# Mutating a minibinder against acetylxylan esterase

The target was acetylxylan esterase from Fusarium oxysporum f. sp. raphani.

Target sequence: MPASLDSTLLILANILAVKAQSCHDIHIFSARETSVAPGLGSAGQLIDMIVAAHPGATSEAINYPACGGQASCGGVQYGDSVKQGTQAVTTAVNGFNQRCPQTKIVLVGYSQGGQIMDNNICGGPDSGAGISESSVPLSASAVQQVKAVIMLSNPRFVSGLSRY

Starting binder: MRVIVVDRRRRRRVRSPNGETFEVESFREDGMVIIEVPVKNHKQIIEGNDEELMELIVRVFDASLSGEDTPDVIEEVVREE

Computed backbone of the complex, before any changes:
Amino acid sequence: MPASLDSTLLILANILAVKAQSCHDIHIFSARETSVAPGLGSAGQLIDMIVAAHPGATSEAINYPACGGQASCGGVQYGDSVKQGTQAVTTAVNGFNQRCPQTKIVLVGYSQGGQIMDNNICGGPDSGAGISESSVPLSASAVQQVKAVIMLSNPRFVSGLSRY
Amino acid sequence: MRVIVVDRRRRRRVRSPNGETFEVESFREDGMVIIEVPVKNHKQIIEGNDEELMELIVRVFDASLSGEDTPDVIEEVVREE
Repeated sequence: MPASLDSTLLILANILAVKAQSCHDIHIFSARETSVAPGLGSAGQLIDMIVAAHPGATSEAINYPACGGQASCGGVQYGDSVKQGTQAVTTAVNGFNQRCPQTKIVLVGYSQGGQIMDNNICGGPDSGAGISESSVPLSASAVQQVKAVIMLSNPRFVSGLSRY
Repeated sequence: MRVIVVDRRRRRRVRSPNGETFEVESFREDGMVIIEVPVKNHKQIIEGNDEELMELIVRVFDASLSGEDTPDVIEEVVREE
């Protein structure tokens, strides 16, 4: 039955507009370090090099405070910023999985940005951020799409051991 | 208790033009490659003295996507099972 032709055309037009921003082979989520203006931060060069090596790859910056209590980012304390950033990654990646279920996902994080990526792949606890859950917050299908995680100066890194 | 499943663990080094060494550790877990870079001197990255490090990271990333080892193995940390 029966959406009218006008309603169907409007719905199809909106769907086509969304699909024109289409899914690519690789999409990179990047979380910047503490105290840097919104954008890709110091990992920007790395992101550019990956995109150059993989034509058609896309990227986006995780929208989160990246803050350690300084006024330039609204005074958000480090732990609160990590908590907000961890949720921002979860929301962005799970949402992307629903829109582009076949795109390979790459996570890139620098410093605090590495911490929020770590929290999303390995779960908590991260007591300094008020994260008590050890479960992985990404959906199972989103986790399957993540092919690489690159973390620079990750505060949770333990050299010589696996993540746990 | 955590069960550690280590598919591959590699430690690689790259020298910056200023003589400082960066380390890159990589391993596979749950079908993804994880690359950790312990950067102790953020200043070198901000000043753009990090091209060799970024090239190494990209090579490790590309090799990991294809299932191949990268050629630049300087030191490997032994793991217990």

All structures and binding effects here were computed, and only experiments could confirm them.

## 1. V33D and M54K

With V33D and M54K applied, predicted binding fell sharply. Binder V33 had paired its backbone with target K147 and V149, while helix residue M54 lay against target L46 and M49. The candidate could not be placed reliably. Charges probably suited these nonpolar surroundings poorly, though neither mutation was isolated.

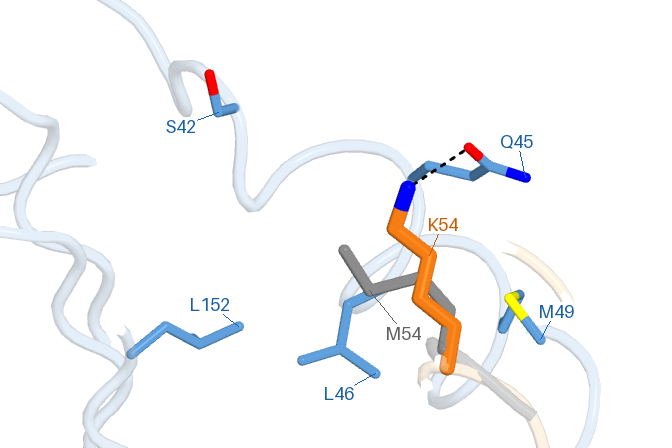
M54K near target L46 and M49, with the old side chain gray, the new one orange and target residues blue. Throughout, dashed lines are the polar contacts of just the one model drawn; some don't hold up in repeat predictions, and the text doesn't count them.

## 2. I35Q and I45L

When I35Q and I45L were made, the binder was predicted to bind far worse. Strand residue I35 had formed backbone hydrogen bonds with target V149 and M151 and covered I150; loop residue I45 had touched target Y110. No dependable pose emerged. Polar glutamine against I150 seemed the likelier cause.

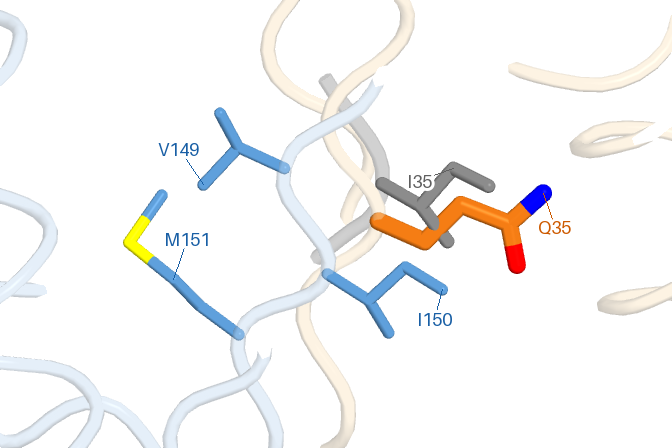
I35Q beside target V149, I150 and M151.

## 3. R2D and D62P

The R2D/D62P mutant looked like a large step backward in predicted binding. Binder R2 had no persistent target contact, whereas D62 had hydrogen-bonded to target H54. The candidate's placement was uncertain. Proline may have disrupted the helix, although the charge reversal could also have mattered.

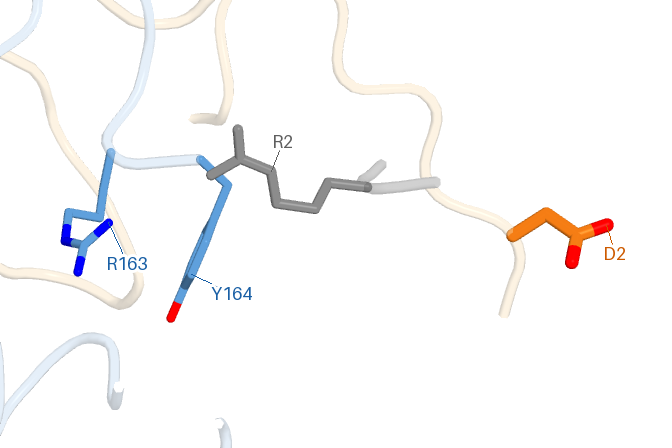
R2D near target R163 and Y164, with the candidate laid onto the earlier pose.

## 4. E25L and E36D

Swapping in E25L and E36D left a much weaker binder, as modelled. On the binder's third strand, L25 still touched target F157 but could not make glutamate's hydrogen bond to the G160 backbone. On the fourth, D36 retained its contacts with target M151, N154 and F157. The lost bond may have contributed, but the mutations' effects were inseparable.

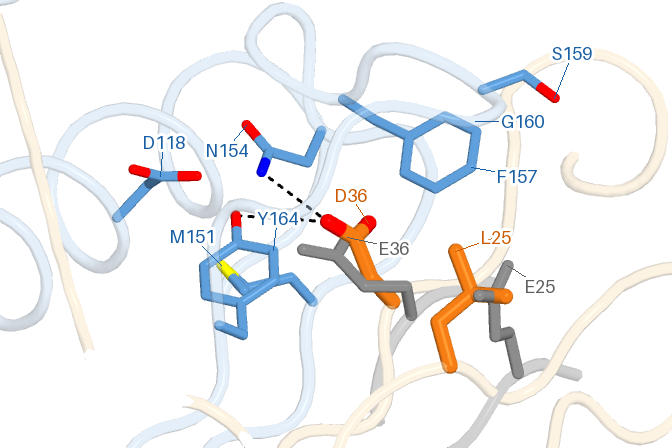
E36D and E25L near target D118, M151, N154, F157 and G160.

## 5. V37I

Against the target, V37I made for a worse predicted binder. This strand position kept its backbone bonds to target M151 and S153 and its contact with L152. Elsewhere, binder R11 lost its hydrogen bond to target S159 and I45 left target Y110, despite gains at other positions. The extra carbon perhaps crowded a snug site.

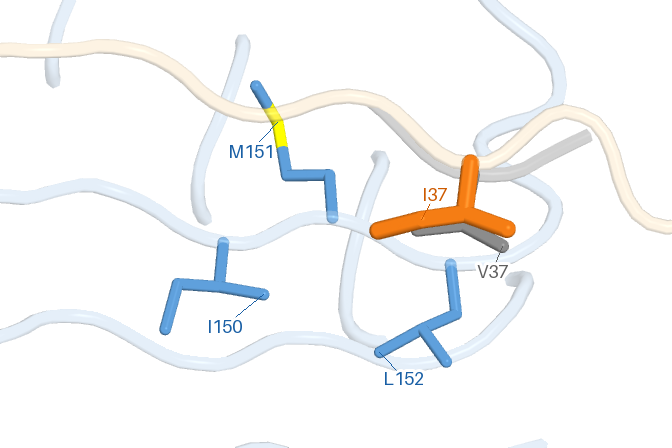
V37I beside target I150, M151 and L152.

## 6. E36P

E36P, within the binding strand, strongly disfavored predicted binding. Glutamate had touched target M151 and F157 and hydrogen-bonded to N154; proline kept only F157. Removing a negative charge near target D118 and gaining a salt bridge to it from binder R2 did not compensate. Proline probably lacked the reach and strained the strand.

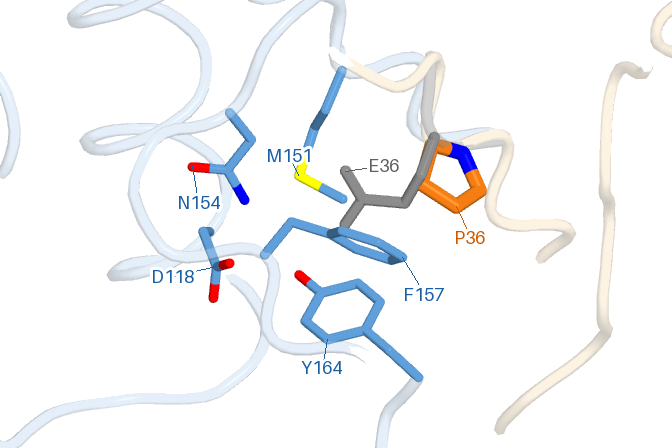
E36P near target D118, M151, N154 and F157.

## 7. G31Q and E36D

With G31Q and E36D applied, binding was predicted to be reduced. Binder loop position 31 went from grazing target V146 to grazing K147. D36 still met target M151 and F157 but lacked the N154 hydrogen bond, and the pose shifted. The shorter acid was a plausible, though unproven, cause.

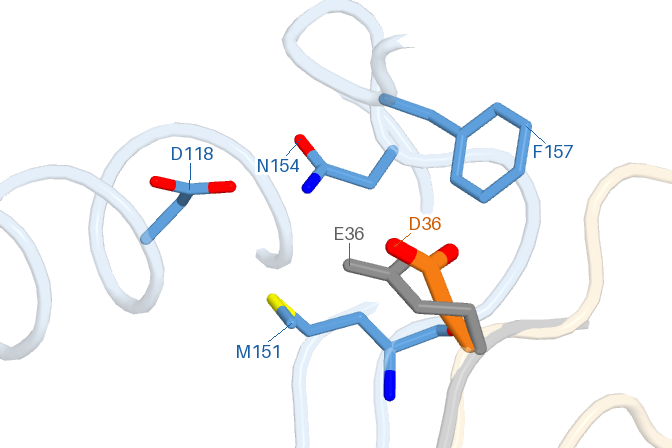
E36D near target D118, M151, N154 and F157.

## 8. S64A

Once S64A was made, the binder was expected to bind better, and this candidate became the reference. Neither residue held a lasting target contact, although binder I34 now met target V149. Alanine favors helices more than serine does, so it may have steadied the binder's first helix.

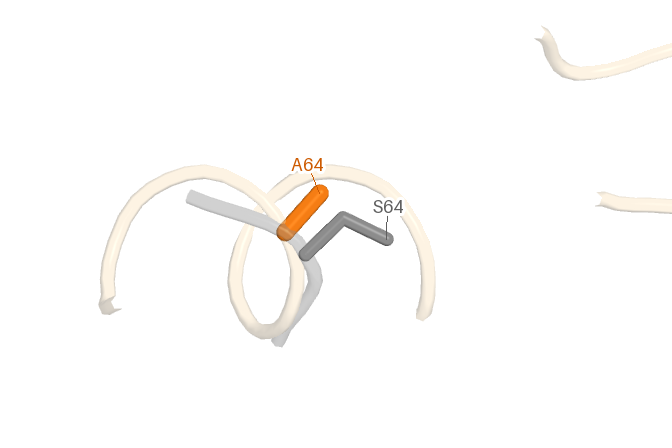
S64A, with no target residue close enough to draw.

## 9. V3P and V6M

The V3P/V6M mutant looked like a step backward in computed binding. Neither first-strand valine had engaged the target consistently, and M6 only brushed target Y164. Binder I34 exchanged target V149 for I121. Replacing strand-favoring valines, especially with proline, may have loosened the binder's sheet.

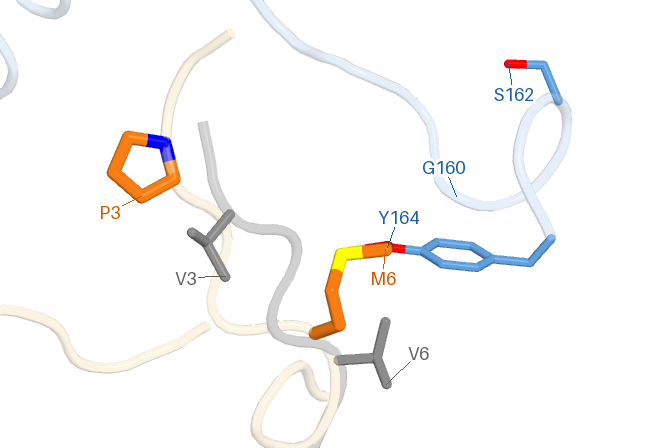
V6M and V3P, with target G160, S162 and Y164.

## 10. R10V and D62S

Swapping in R10V and D62S gave a stronger predicted binder and a new reference, which retained S64A. Strand position 10 remained free of lasting target contacts. Serine preserved the hydrogen bond to target H54, which binder F61 also touched. Valine may have stabilized its strand, or serine fitted better beside the histidine; neither was tested alone.

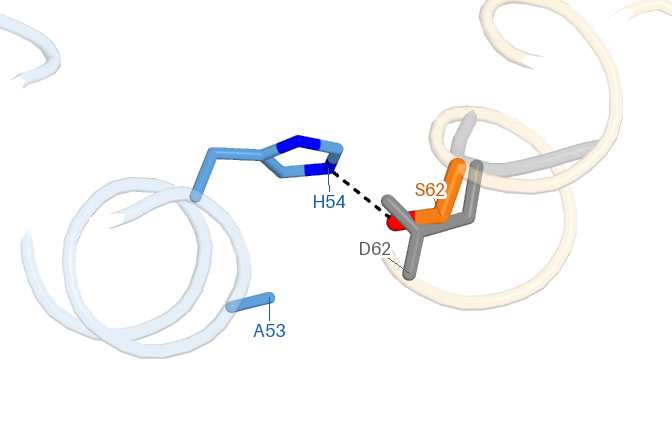
D62S beside target A53 and H54.

## 11. E36D

Against the target, E36D alone made for a far worse predicted binder. In this reference, E36 had touched target M151 and F157 and formed a salt bridge with R163. Aspartate kept only F157. Since both residues are acidic, the result suggested that side-chain length mattered here.

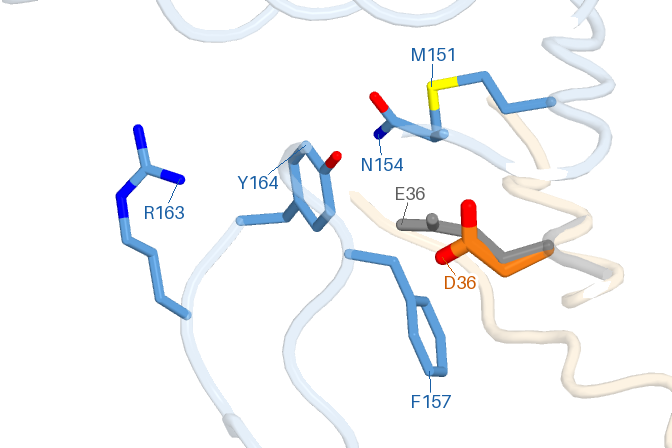
E36D near target M151, N154, F157 and R163.

## 12. P38R

P38R, in the loop after the binding strand, disfavored predicted binding. Arginine still touched target F157, but binder E25 lost that ring and binder V39 lost target S153. Proline's rigidity had probably helped position the loop.

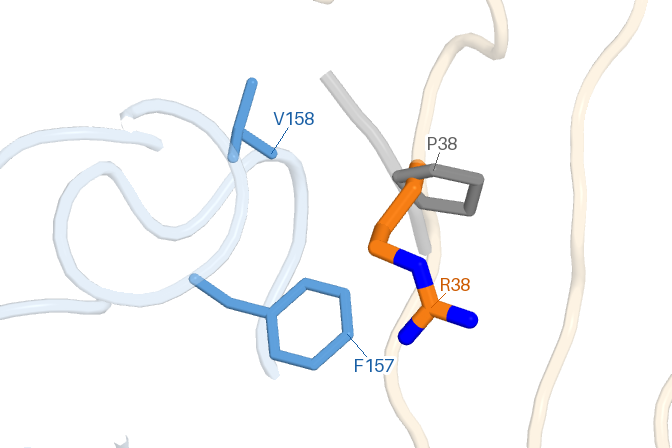
P38R beside target F157 and V158.

## 13. H42K and F61Y

With H42K and F61Y applied, predicted binding was enhanced, and both joined the reference. Helix residue Y61 kept phenylalanine's contacts with target I50, H54, V106 and A148, lost I150, and hydrogen-bonded to H54 as binder S62 let go. Loop residue K42 gave up histidine's hydrogen bonds and packing with target Y110, but binder I46 engaged Y110 instead. Either the added hydroxyl or the loop's new contacts could have helped.

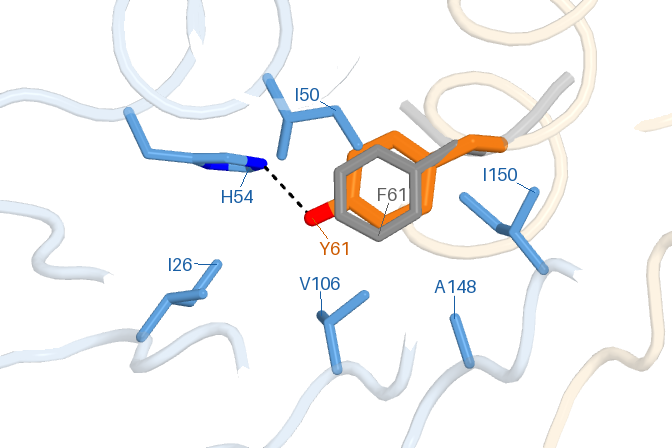
F61Y among target I26, I50, H54, V106, A148 and I150.

## 14. M1Q

When M1Q was made, the binder was predicted to bind about equally well, and the reference stayed unchanged. Neither terminal residue had a lasting hold on the target. Binder R9 engaged target G160 and L161 while R11 left L161, apparently an even exchange.

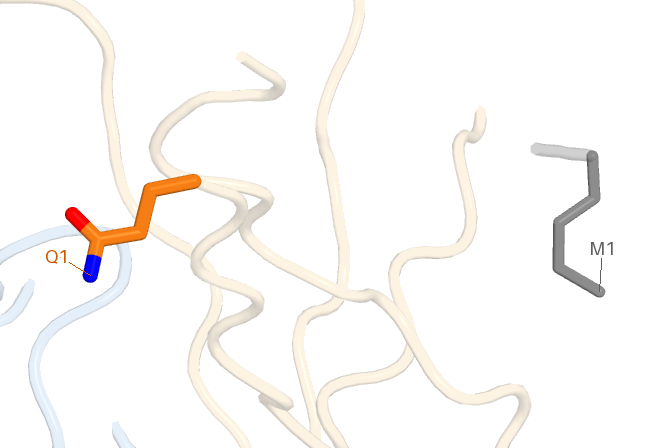
M1Q, with the old binder laid onto the new pose and no target residue close enough to draw.

## 15. P38R and V58T

The P38R/V58T mutant looked like a major setback in predicted binding. R38 touched target F157, but binder E25 again lost it. Helix residue V58 had rested against target M49, whereas threonine only skimmed L46 and M49. A hydroxyl on this nonpolar face plausibly compounded the cost of losing proline.

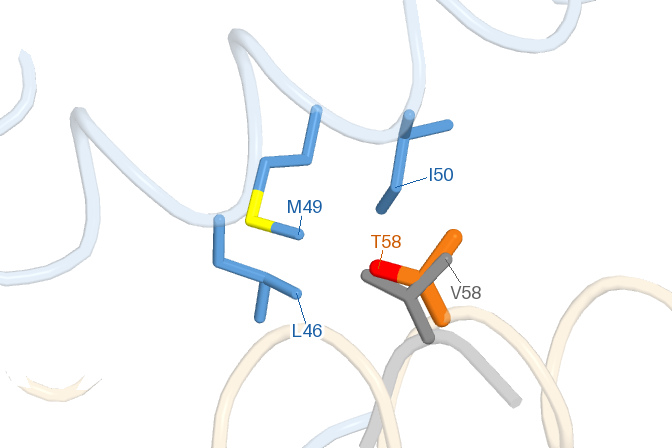
V58T near target L46, M49 and I50.

## 16. E36D and P38R

Swapping in E36D and P38R left a much weaker binder in the predictions. D36 lost target M151 and the N154 hydrogen bond, while R38 scarcely reached target F157. Both mutations had been unfavorable alone, and new loop contacts with target Y110 did not rescue the pair.

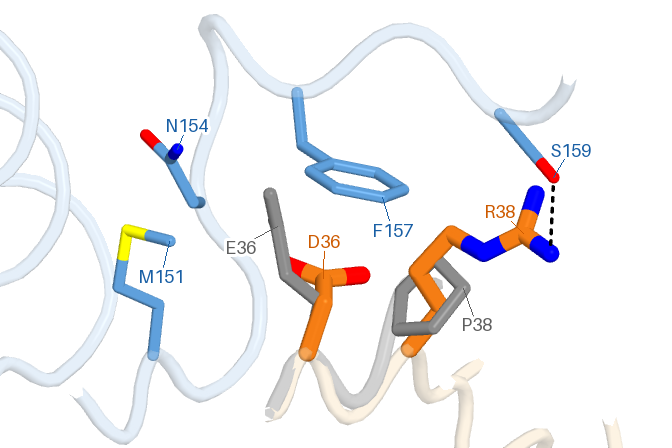
E36D and P38R near target M151, N154, F157 and S159.

## 17. M54R

Against the target, M54R made for a far worse predicted binder. Arginine kept methionine's contacts with target L46 and M49 and added a hydrogen bond to Q45, but binder I46 lost its backbone bond to target Y110. Placing a charge against this hydrophobic patch probably cost more than the new bond repaid, consistent with the earlier M54K candidate.

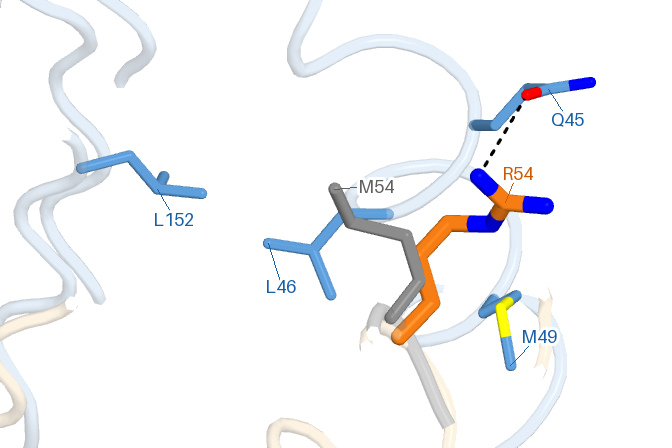
M54R beside target Q45, L46, M49 and L152.

## 18. I4T and N49L

I4T and N49L together strongly disfavored predicted binding. Strand residue I4 had touched target Y164, which the smaller, polar threonine did not hold. Loop position 49 only grazed target Q45 before and after. The pose shifted and binder I46 left target Y110. Either the lost nonpolar contact or an altered loop could have been responsible.

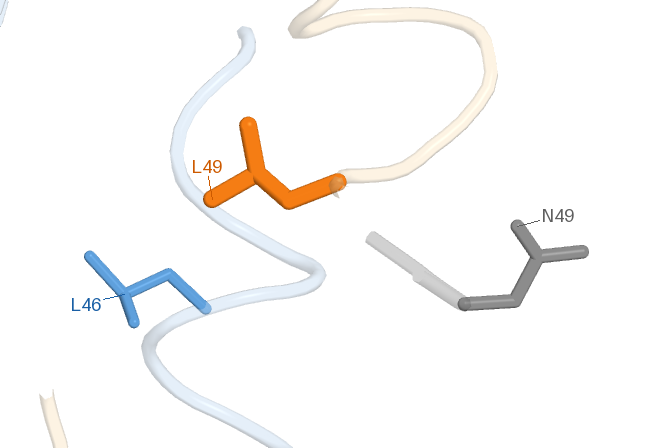
N49L near target L46, with the old binder laid onto the new pose.

## The final design and the target's preferences

Candidate 13 was the best overall, carrying R10V, H42K, F61Y, D62S and S64A. Its predicted binding was far better than the start's, with a confidently modelled interface.

Final binder: MRVIVVDRRVRRRVRSPNGETFEVESFREDGMVIIEVPVKNKKQIIEGNDEELMELIVRVYSAALSGEDTPDVIEEVVREE

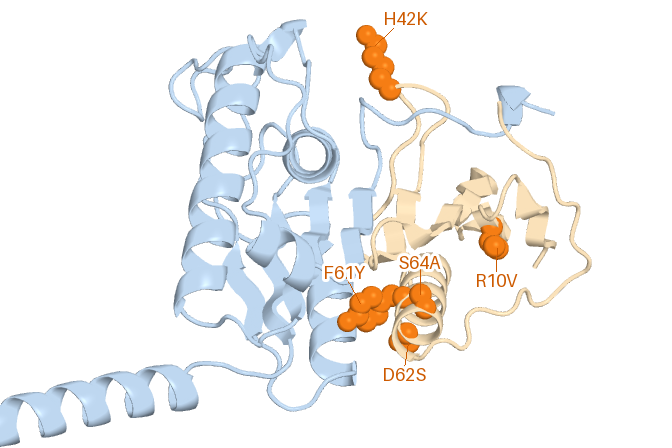
The final complex, with the target pale blue, the binder pale orange and side chains that differ from the start as orange spheres.

The predictions favored a binder strand paired along target K147 to S153, with nonpolar V33, I35 and V37 against target A148, I150 and L152. Valine suited position 37 better than isoleucine. Position 36 favored glutamate's reach despite nearby target D118, and position 38 favored proline over arginine beside target F157.

On the binder's helix, the predictions favored hydrophobic M54, I57 and V58 over the surface formed by target L46, M49 and I150. The best design added an aromatic hydrogen-bond donor, Y61, beside target H54, with nonpolar binder I46 and I4 against target Y110 and Y164. Alanine at binder position 64 helped without a direct contact.

The computed results argued against a positive charge at binder position 54, a shorter side chain at 36 and proline within the binding strand. Less certainly, because they came in pairs, they also argued against polar replacements at 4, 33, 35 and 58, and prolines at 3 and 62.